Q: The target is a GIY-YIG domain-containing protein from Fibrobacter: MPHFVYMLRCAGNRIYTGYAVDVEARFEQHKSGKGAKFTKAFPPQCILRQFELNSHEEALRLEARIKKLPRPQKEMLAAGDEALAAELLAGLGETLEESRARKRREKRKNITSHDD

The starting nanobody, numbered sequentially along its chain, is: QVQLQESGGGLVQPGSSLRLSCAASGFKFKDYAMHWVRQAPGKGPEWVSIIEGLEKTTNYATSVKGRFSISRDNPSKTLYLQMNSLRPEDSAVYYCARYKFRFRPGGGTLPGFGYRGQGTQVTVSS

Modelled complex:
């Protein structure tokens, strides 16, 4: 089953980021007003970019990373900036255990710094 | 079935101009941003330009800014690339594409073309 993150140009020159297994079908839902609250307020104009991921978890991670980007970086990503895309895609394949282990090491490092 | 067919390439001298065309069918052309991508022998694909569905936003690779111009005609489902001041390093097979990036864990972050045609050859030599 394919997992996509996609970026839309919306009314008011806005960018919407979403997840779907079928981007074209989801885009039609957005156009008909049956999509998200955001795209009801700012109707979609075109599909800017799509990312196909190997898993739902990877797709949700990428979606979250894109949503957190400042507006100038969202515009760069939508326009095809490959360096930014590579940066966002780095580390998406981590297992849940690997991610938890990394976070525990980072937390321990911060605690040690504060005690000093 | 998405189909894209490029045309307009050729052999030209440095400083010349060419206009590439891309005929699209099998999808709602106006709903998608479209791209030009090029590939020289022995090199990986290089992104060239994007145009959004409503033609409001275009962008270009730094190597072609000021020389190349992307455009589209949504009623005829046709994408264009006007190439001016051509240089030998512009020599490549040019593809129009409906860009889709495919991520592979551990395999890097190589962009996929997604849907593209067979390409059109541009050769710039004296």

A: All structures and binding effects here are computed predictions, not measurements.

Q: What do the mutations D31K and T109D do in the first round?

A: They give a poorer predicted binder. In the parent, CDR1's Asp31 forms a salt bridge with target Lys31, and CDR3's Thr109 rests on target Ala86 and Leu89. The variant has no reliable pose, but reversing the first charge or burying the second could be responsible.

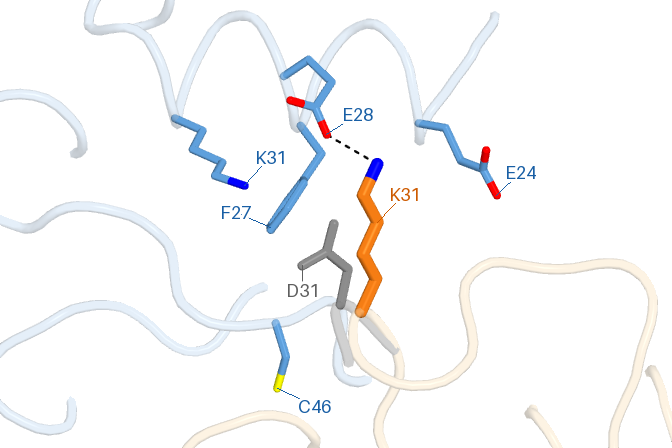
D31K, with the old side chain gray, the new one orange, and target Phe27, Glu28 and Lys31 blue. In every panel, a dashed line is a polar contact in that particular model; only those that persist from model to model count as bonds in the text.

Q: What about E52W in CDR2?

A: That is a far poorer predicted binder. The binder's Glu52 pairs with target Arg9 and lies against Leu48. With tryptophan, no convincing complex emerges, probably because the charge pair is gone and the ring is hard to accommodate.

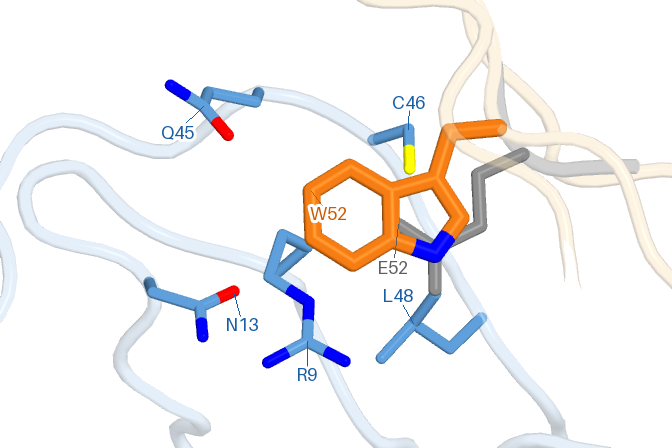
E52W beside target Arg9, Cys46 and Leu48.

Q: And E52Y with R104N?

A: The result is a poorer predicted binder, its placement uncertain. Binder Arg104 only grazes target Asn54, so losing the salt bridge to target Arg9 is the likelier cause, though this round doesn't separate the two.

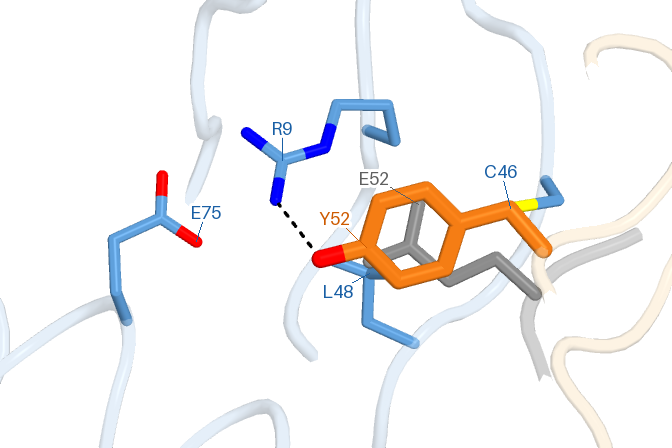
E52Y near target Arg9, Leu48 and Glu75.

Q: How does A33I in CDR1 fare?

A: It makes a poorer predicted binder, with no dependable pose. Binder Ala33 hydrogen-bonds backbone to backbone with target Ile47 and touches Leu48. Such a close approach may leave no room for a branched side chain.

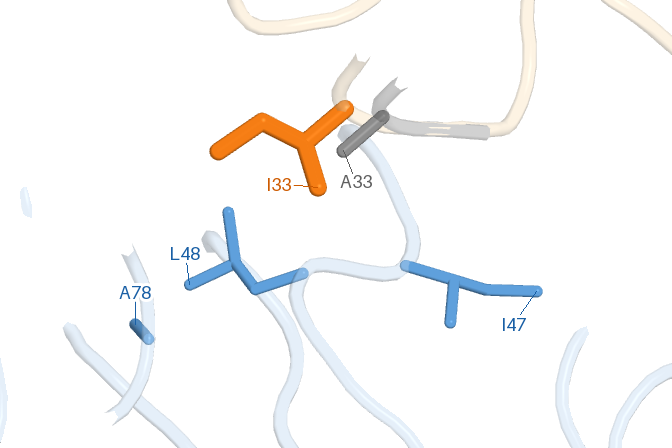
A33I with target Ile47, Leu48 and Ala78.

Q: What happens with Y32R and P111V?

A: The design becomes a far poorer predicted binder. In the parent, Tyr32 covers target Ile47, while Pro111 just brushes target Glu82. The new contacts are unclear, but replacing a ring with a charge beside a hydrophobic residue is a plausible cost.

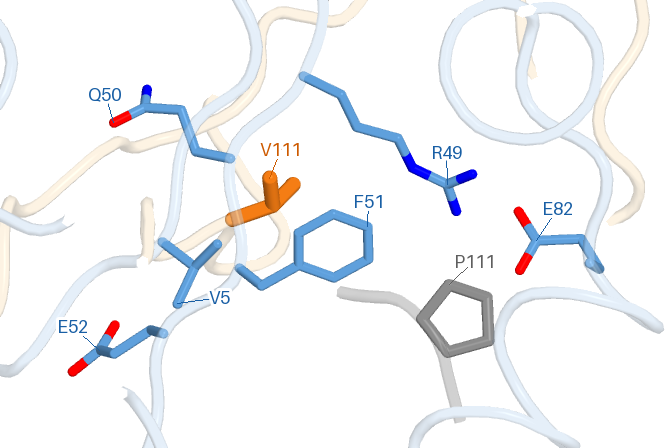
P111V, laid onto the parent's pose, near target Arg49, Phe51 and Glu82.

Q: And N59G with Y99F?

A: Predicted binding is about the same, so the starting design remains the parent. Gly59 gives up asparagine's contact with target Ala79, and Phe99, lacking a hydroxyl, trades a hydrogen bond to target Glu82 for packing against Arg49. These changes may be minor or may cancel.

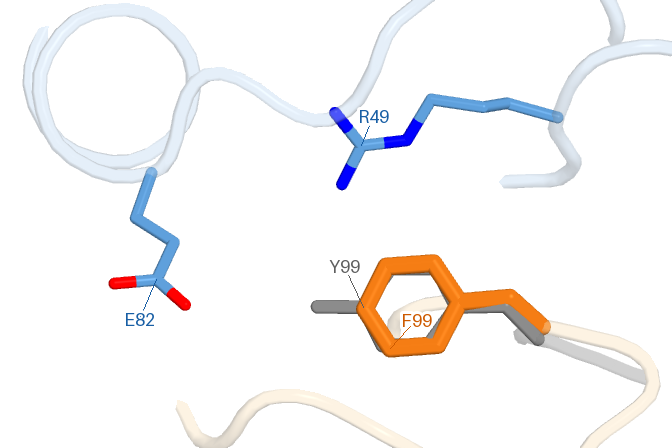
Y99F beside target Arg49 and Glu82.

Q: What does F101D in CDR3 do?

A: It yields a far better predicted binder and becomes the parent. Asp101 keeps the backbone hydrogen bonds to target Gln50 and Glu52 and the contact with Phe51. It leaves target Leu89 but forms a salt bridge with Arg49, suggesting that this spot prefers a complementary charge to hydrophobic bulk. Elsewhere, binder Gly112 gains a backbone hydrogen bond to target Glu82, and binder Lys28 no longer sits near the like charge of target Lys31.

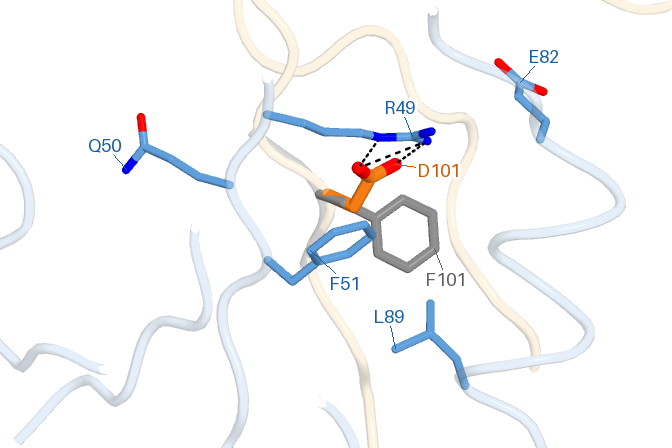
F101D among target Arg49, Gln50, Phe51 and Leu89.

Q: How about T109Y?

A: It is an equivalent predicted binder and isn't kept. Thr109 touches target Leu89, whereas the larger tyrosine also reaches Ala85 and Ala86 on that helix. Losses may offset this: binder Trp47 leaves target Ala79, and the Gly112 hydrogen bond disappears.

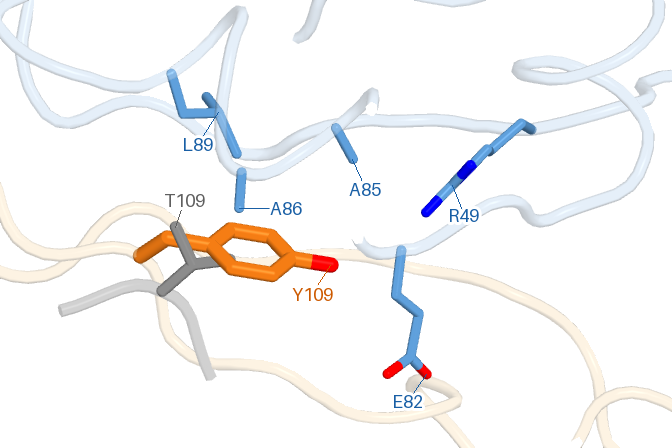
T109Y against target Ala85, Ala86 and Leu89.

Q: What comes of D31S with P111R?

A: A poorer predicted binder. Ser31 retains the contacts with target Phe27 and Ile47 and removes a like charge near Glu28, but loses the salt bridge to target Lys31. Binder His35 and Trp47 also leave target Ala79. Arg111's new salt bridge to target Glu82 apparently doesn't compensate.

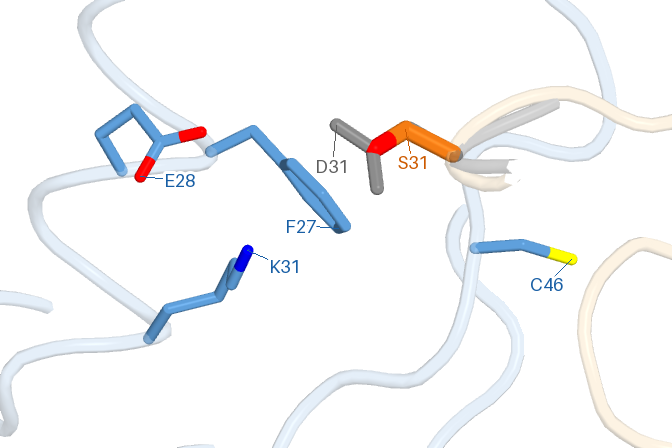
D31S near target Phe27, Glu28 and Lys31.

Q: And Y99L together with T109Y?

A: This is a better predicted binder, and both mutations carry forward. Leu99 lies against target Arg49, as Tyr99 does in the parent. Tyr109 spreads across target Ala85, Ala86 and Leu89, and binder Phe113 meets target Glu82. Since T109Y alone changes little, leucine seems to matter, by itself or in combination, though its contacts don't show why.

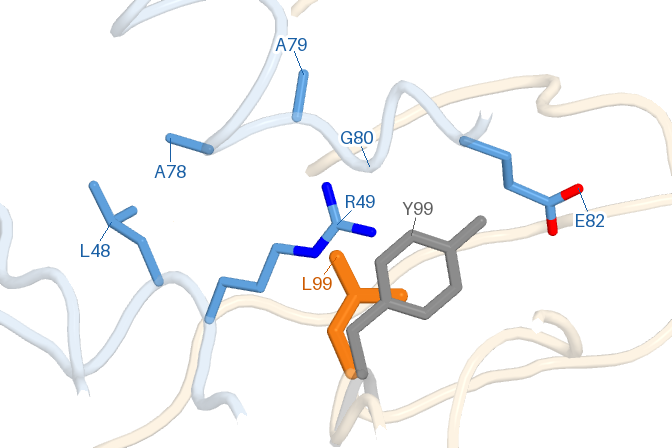
Y99L beside target Arg49, Gly80 and Glu82.

Q: What about A33F with Y109K?

A: The pair makes a far poorer predicted binder that cannot be placed reliably. Phenylalanine, like isoleucine, may crowd Ala33's close fit against target Ile47 and Leu48. Lysine also replaces the ring covering the target's hydrophobic helix face, so either could contribute.

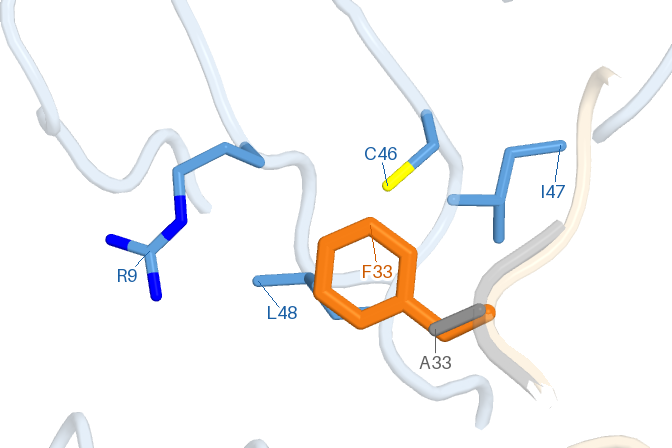
A33F, laid onto the parent's pose, with target Cys46, Ile47 and Leu48.

Q: How do L99M and D101Y fare?

A: They produce a far poorer predicted binder. Met99 scarcely reaches target Arg49. Tyr101 keeps the backbone bonds, hydrogen-bonds to target Arg49 and Glu82, and touches Phe51 and Leu89, but cannot form aspartate's salt bridge. Binder Glu52 also approaches the like-charged target Glu75. Broader contact seems a poor substitute for the charge pair.

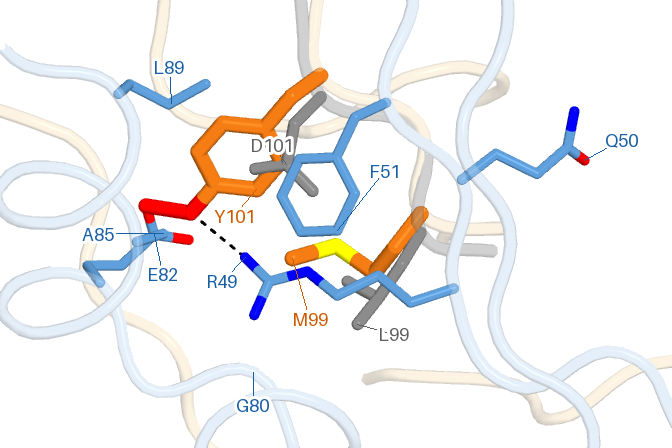
D101Y and L99M among target Arg49, Phe51, Glu82 and Leu89.

Q: And L99W with P111N?

A: That variant is a poorer predicted binder. Trp99 adds target Glu82 to leucine's Arg49 contact, and Asn111 hydrogen-bonds to that glutamate, which proline only skims. Those contacts don't explain the decline, although binder Phe113 leaves Glu82 and binder Lys28 again nears target Lys31.

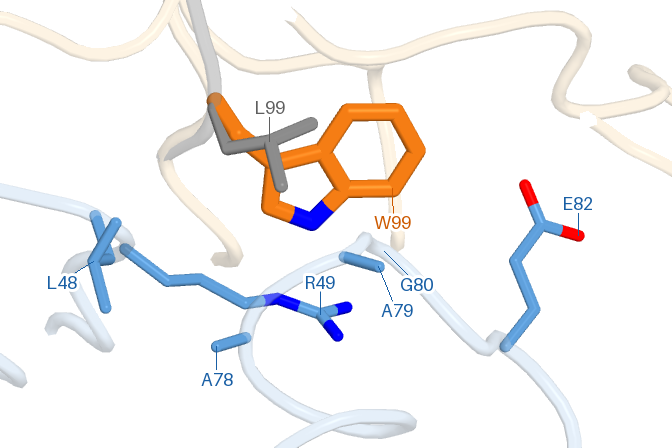
L99W near target Leu48, Arg49 and Glu82.

Q: What does G53V in CDR2 change?

A: It is neither a better nor a poorer predicted binder, so the parent stays. Valine settles against target Cys46, which glycine hardly reaches, but binder Glu52 loses its own contact there. One contact may simply replace another.

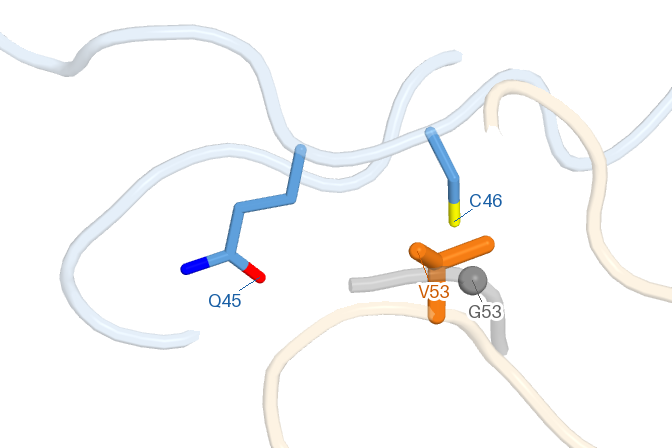
G53V beside target Gln45 and Cys46.

Q: And F113Y?

A: Predicted binding is essentially unchanged, and phenylalanine stays. Binder Phe113 leans on target Glu82, while tyrosine only grazes Gly80 and Glu82, suggesting that this contact contributes little.

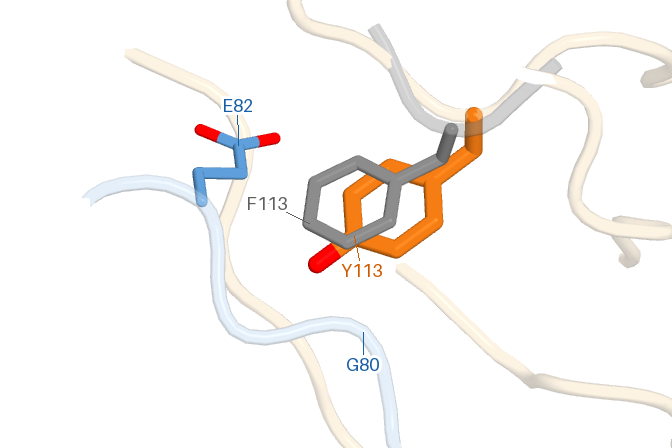
F113Y with target Gly80 and Glu82.

Q: What happens with H35W and D101W?

A: A far poorer predicted binder results. Trp35 keeps histidine's hydrogen bond to the backbone of target Ala79 and adds contacts with Leu48 and Arg49. Trp101 lies against target Arg49, Phe51 and Glu82, while binder Leu99 loses Arg49. The missing Asp101 salt bridge is again a suspect, as is crowding by two large rings.

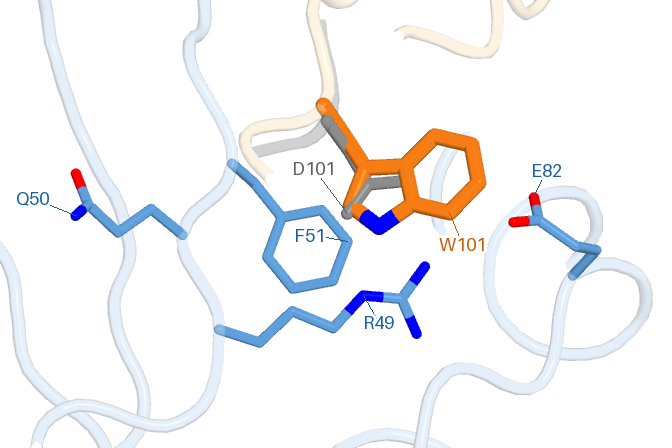
D101W among target Arg49, Phe51 and Glu82.

Q: How about K100H with R102Y?

A: Together they give a better predicted binder, the new parent. His100 keeps lysine's packing against target Phe4 and Gln50, exchanging a salt bridge with target Glu52 for hydrogen bonds to it and Gln50. Tyr102 rests on the same glutamate, which Arg102 hardly touches in the previous parent. A closer fit along this strand may outweigh the lost charges, but neither mutation can be credited alone.

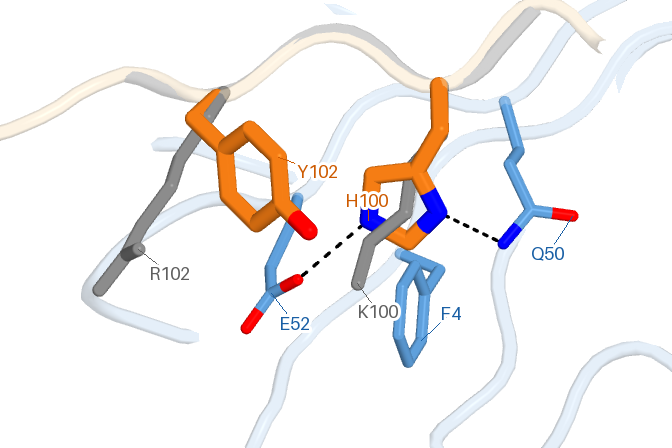
K100H and R102Y beside target Phe4, Gln50 and Glu52.

Q: And D101Y with F103P?

A: This is a poorer predicted binder. Tyr101 forfeits the salt bridge to target Arg49. Phe103 makes backbone hydrogen bonds to target Glu52 and Asn54 and nestles among Leu53, Glu58, Leu89 and Leu92. Proline, with no backbone NH or aromatic ring, merely touches target Glu52 and Asn54. Both losses probably matter.

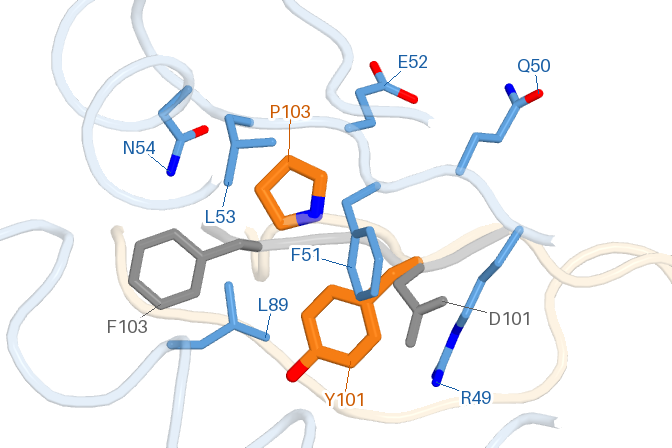
D101Y and F103P along target Arg49, Glu52, Leu53, Asn54 and Leu89.

Q: Which design is best overall?

A: The one carrying Y99L, K100H, F101D, R102Y and T109Y, all in CDR3. It is a far better predicted binder than the start, with a confidently modelled interface: QVQLQESGGGLVQPGSSLRLSCAASGFKFKDYAMHWVRQAPGKGPEWVSIIEGLEKTTNYATSVKGRFSISRDNPSKTLYLQMNSLRPEDSAVYYCARLHDYFRPGGGYLPGFGYRGQGTQVTVSS

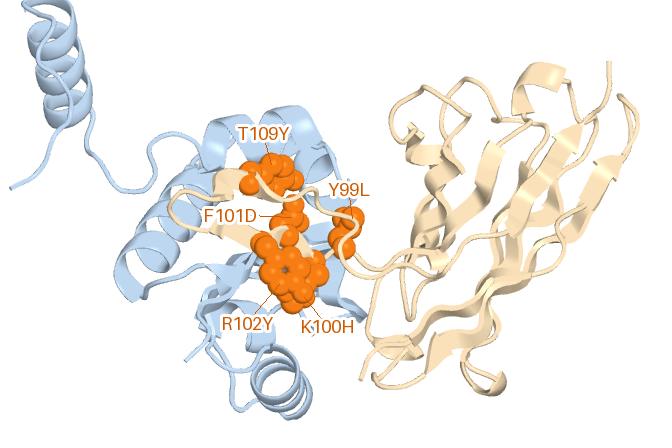
The final complex, with the target pale blue, the binder pale orange and side chains that differ from the start as orange spheres.

Q: What does this target want from a binder?

A: The predictions favor a CDR3 whose backbone pairs with the target strand at Gln50 and Glu52. The clearest side-chain preference is aspartate at binder position 101, facing target Arg49. Around it, they favor leucine at 99 alongside tyrosine at 109, histidine at 100 together with tyrosine at 102, and apparently phenylalanine at 103 among the target's leucines. Outside CDR3, they favor a small residue at 33 and glutamate at 52 facing target Arg9. Less certainly, since they change only in paired mutations, binder Asp31 and Tyr32 are worth keeping.

The things to avoid are bulk at 33, aromatic rings replacing the acids at 52 or 101, and probably proline at 103 or a charge at 109. Extra contacts alone don't reliably improve predicted binding, especially when they cost the salt bridges to target Arg9 or Arg49.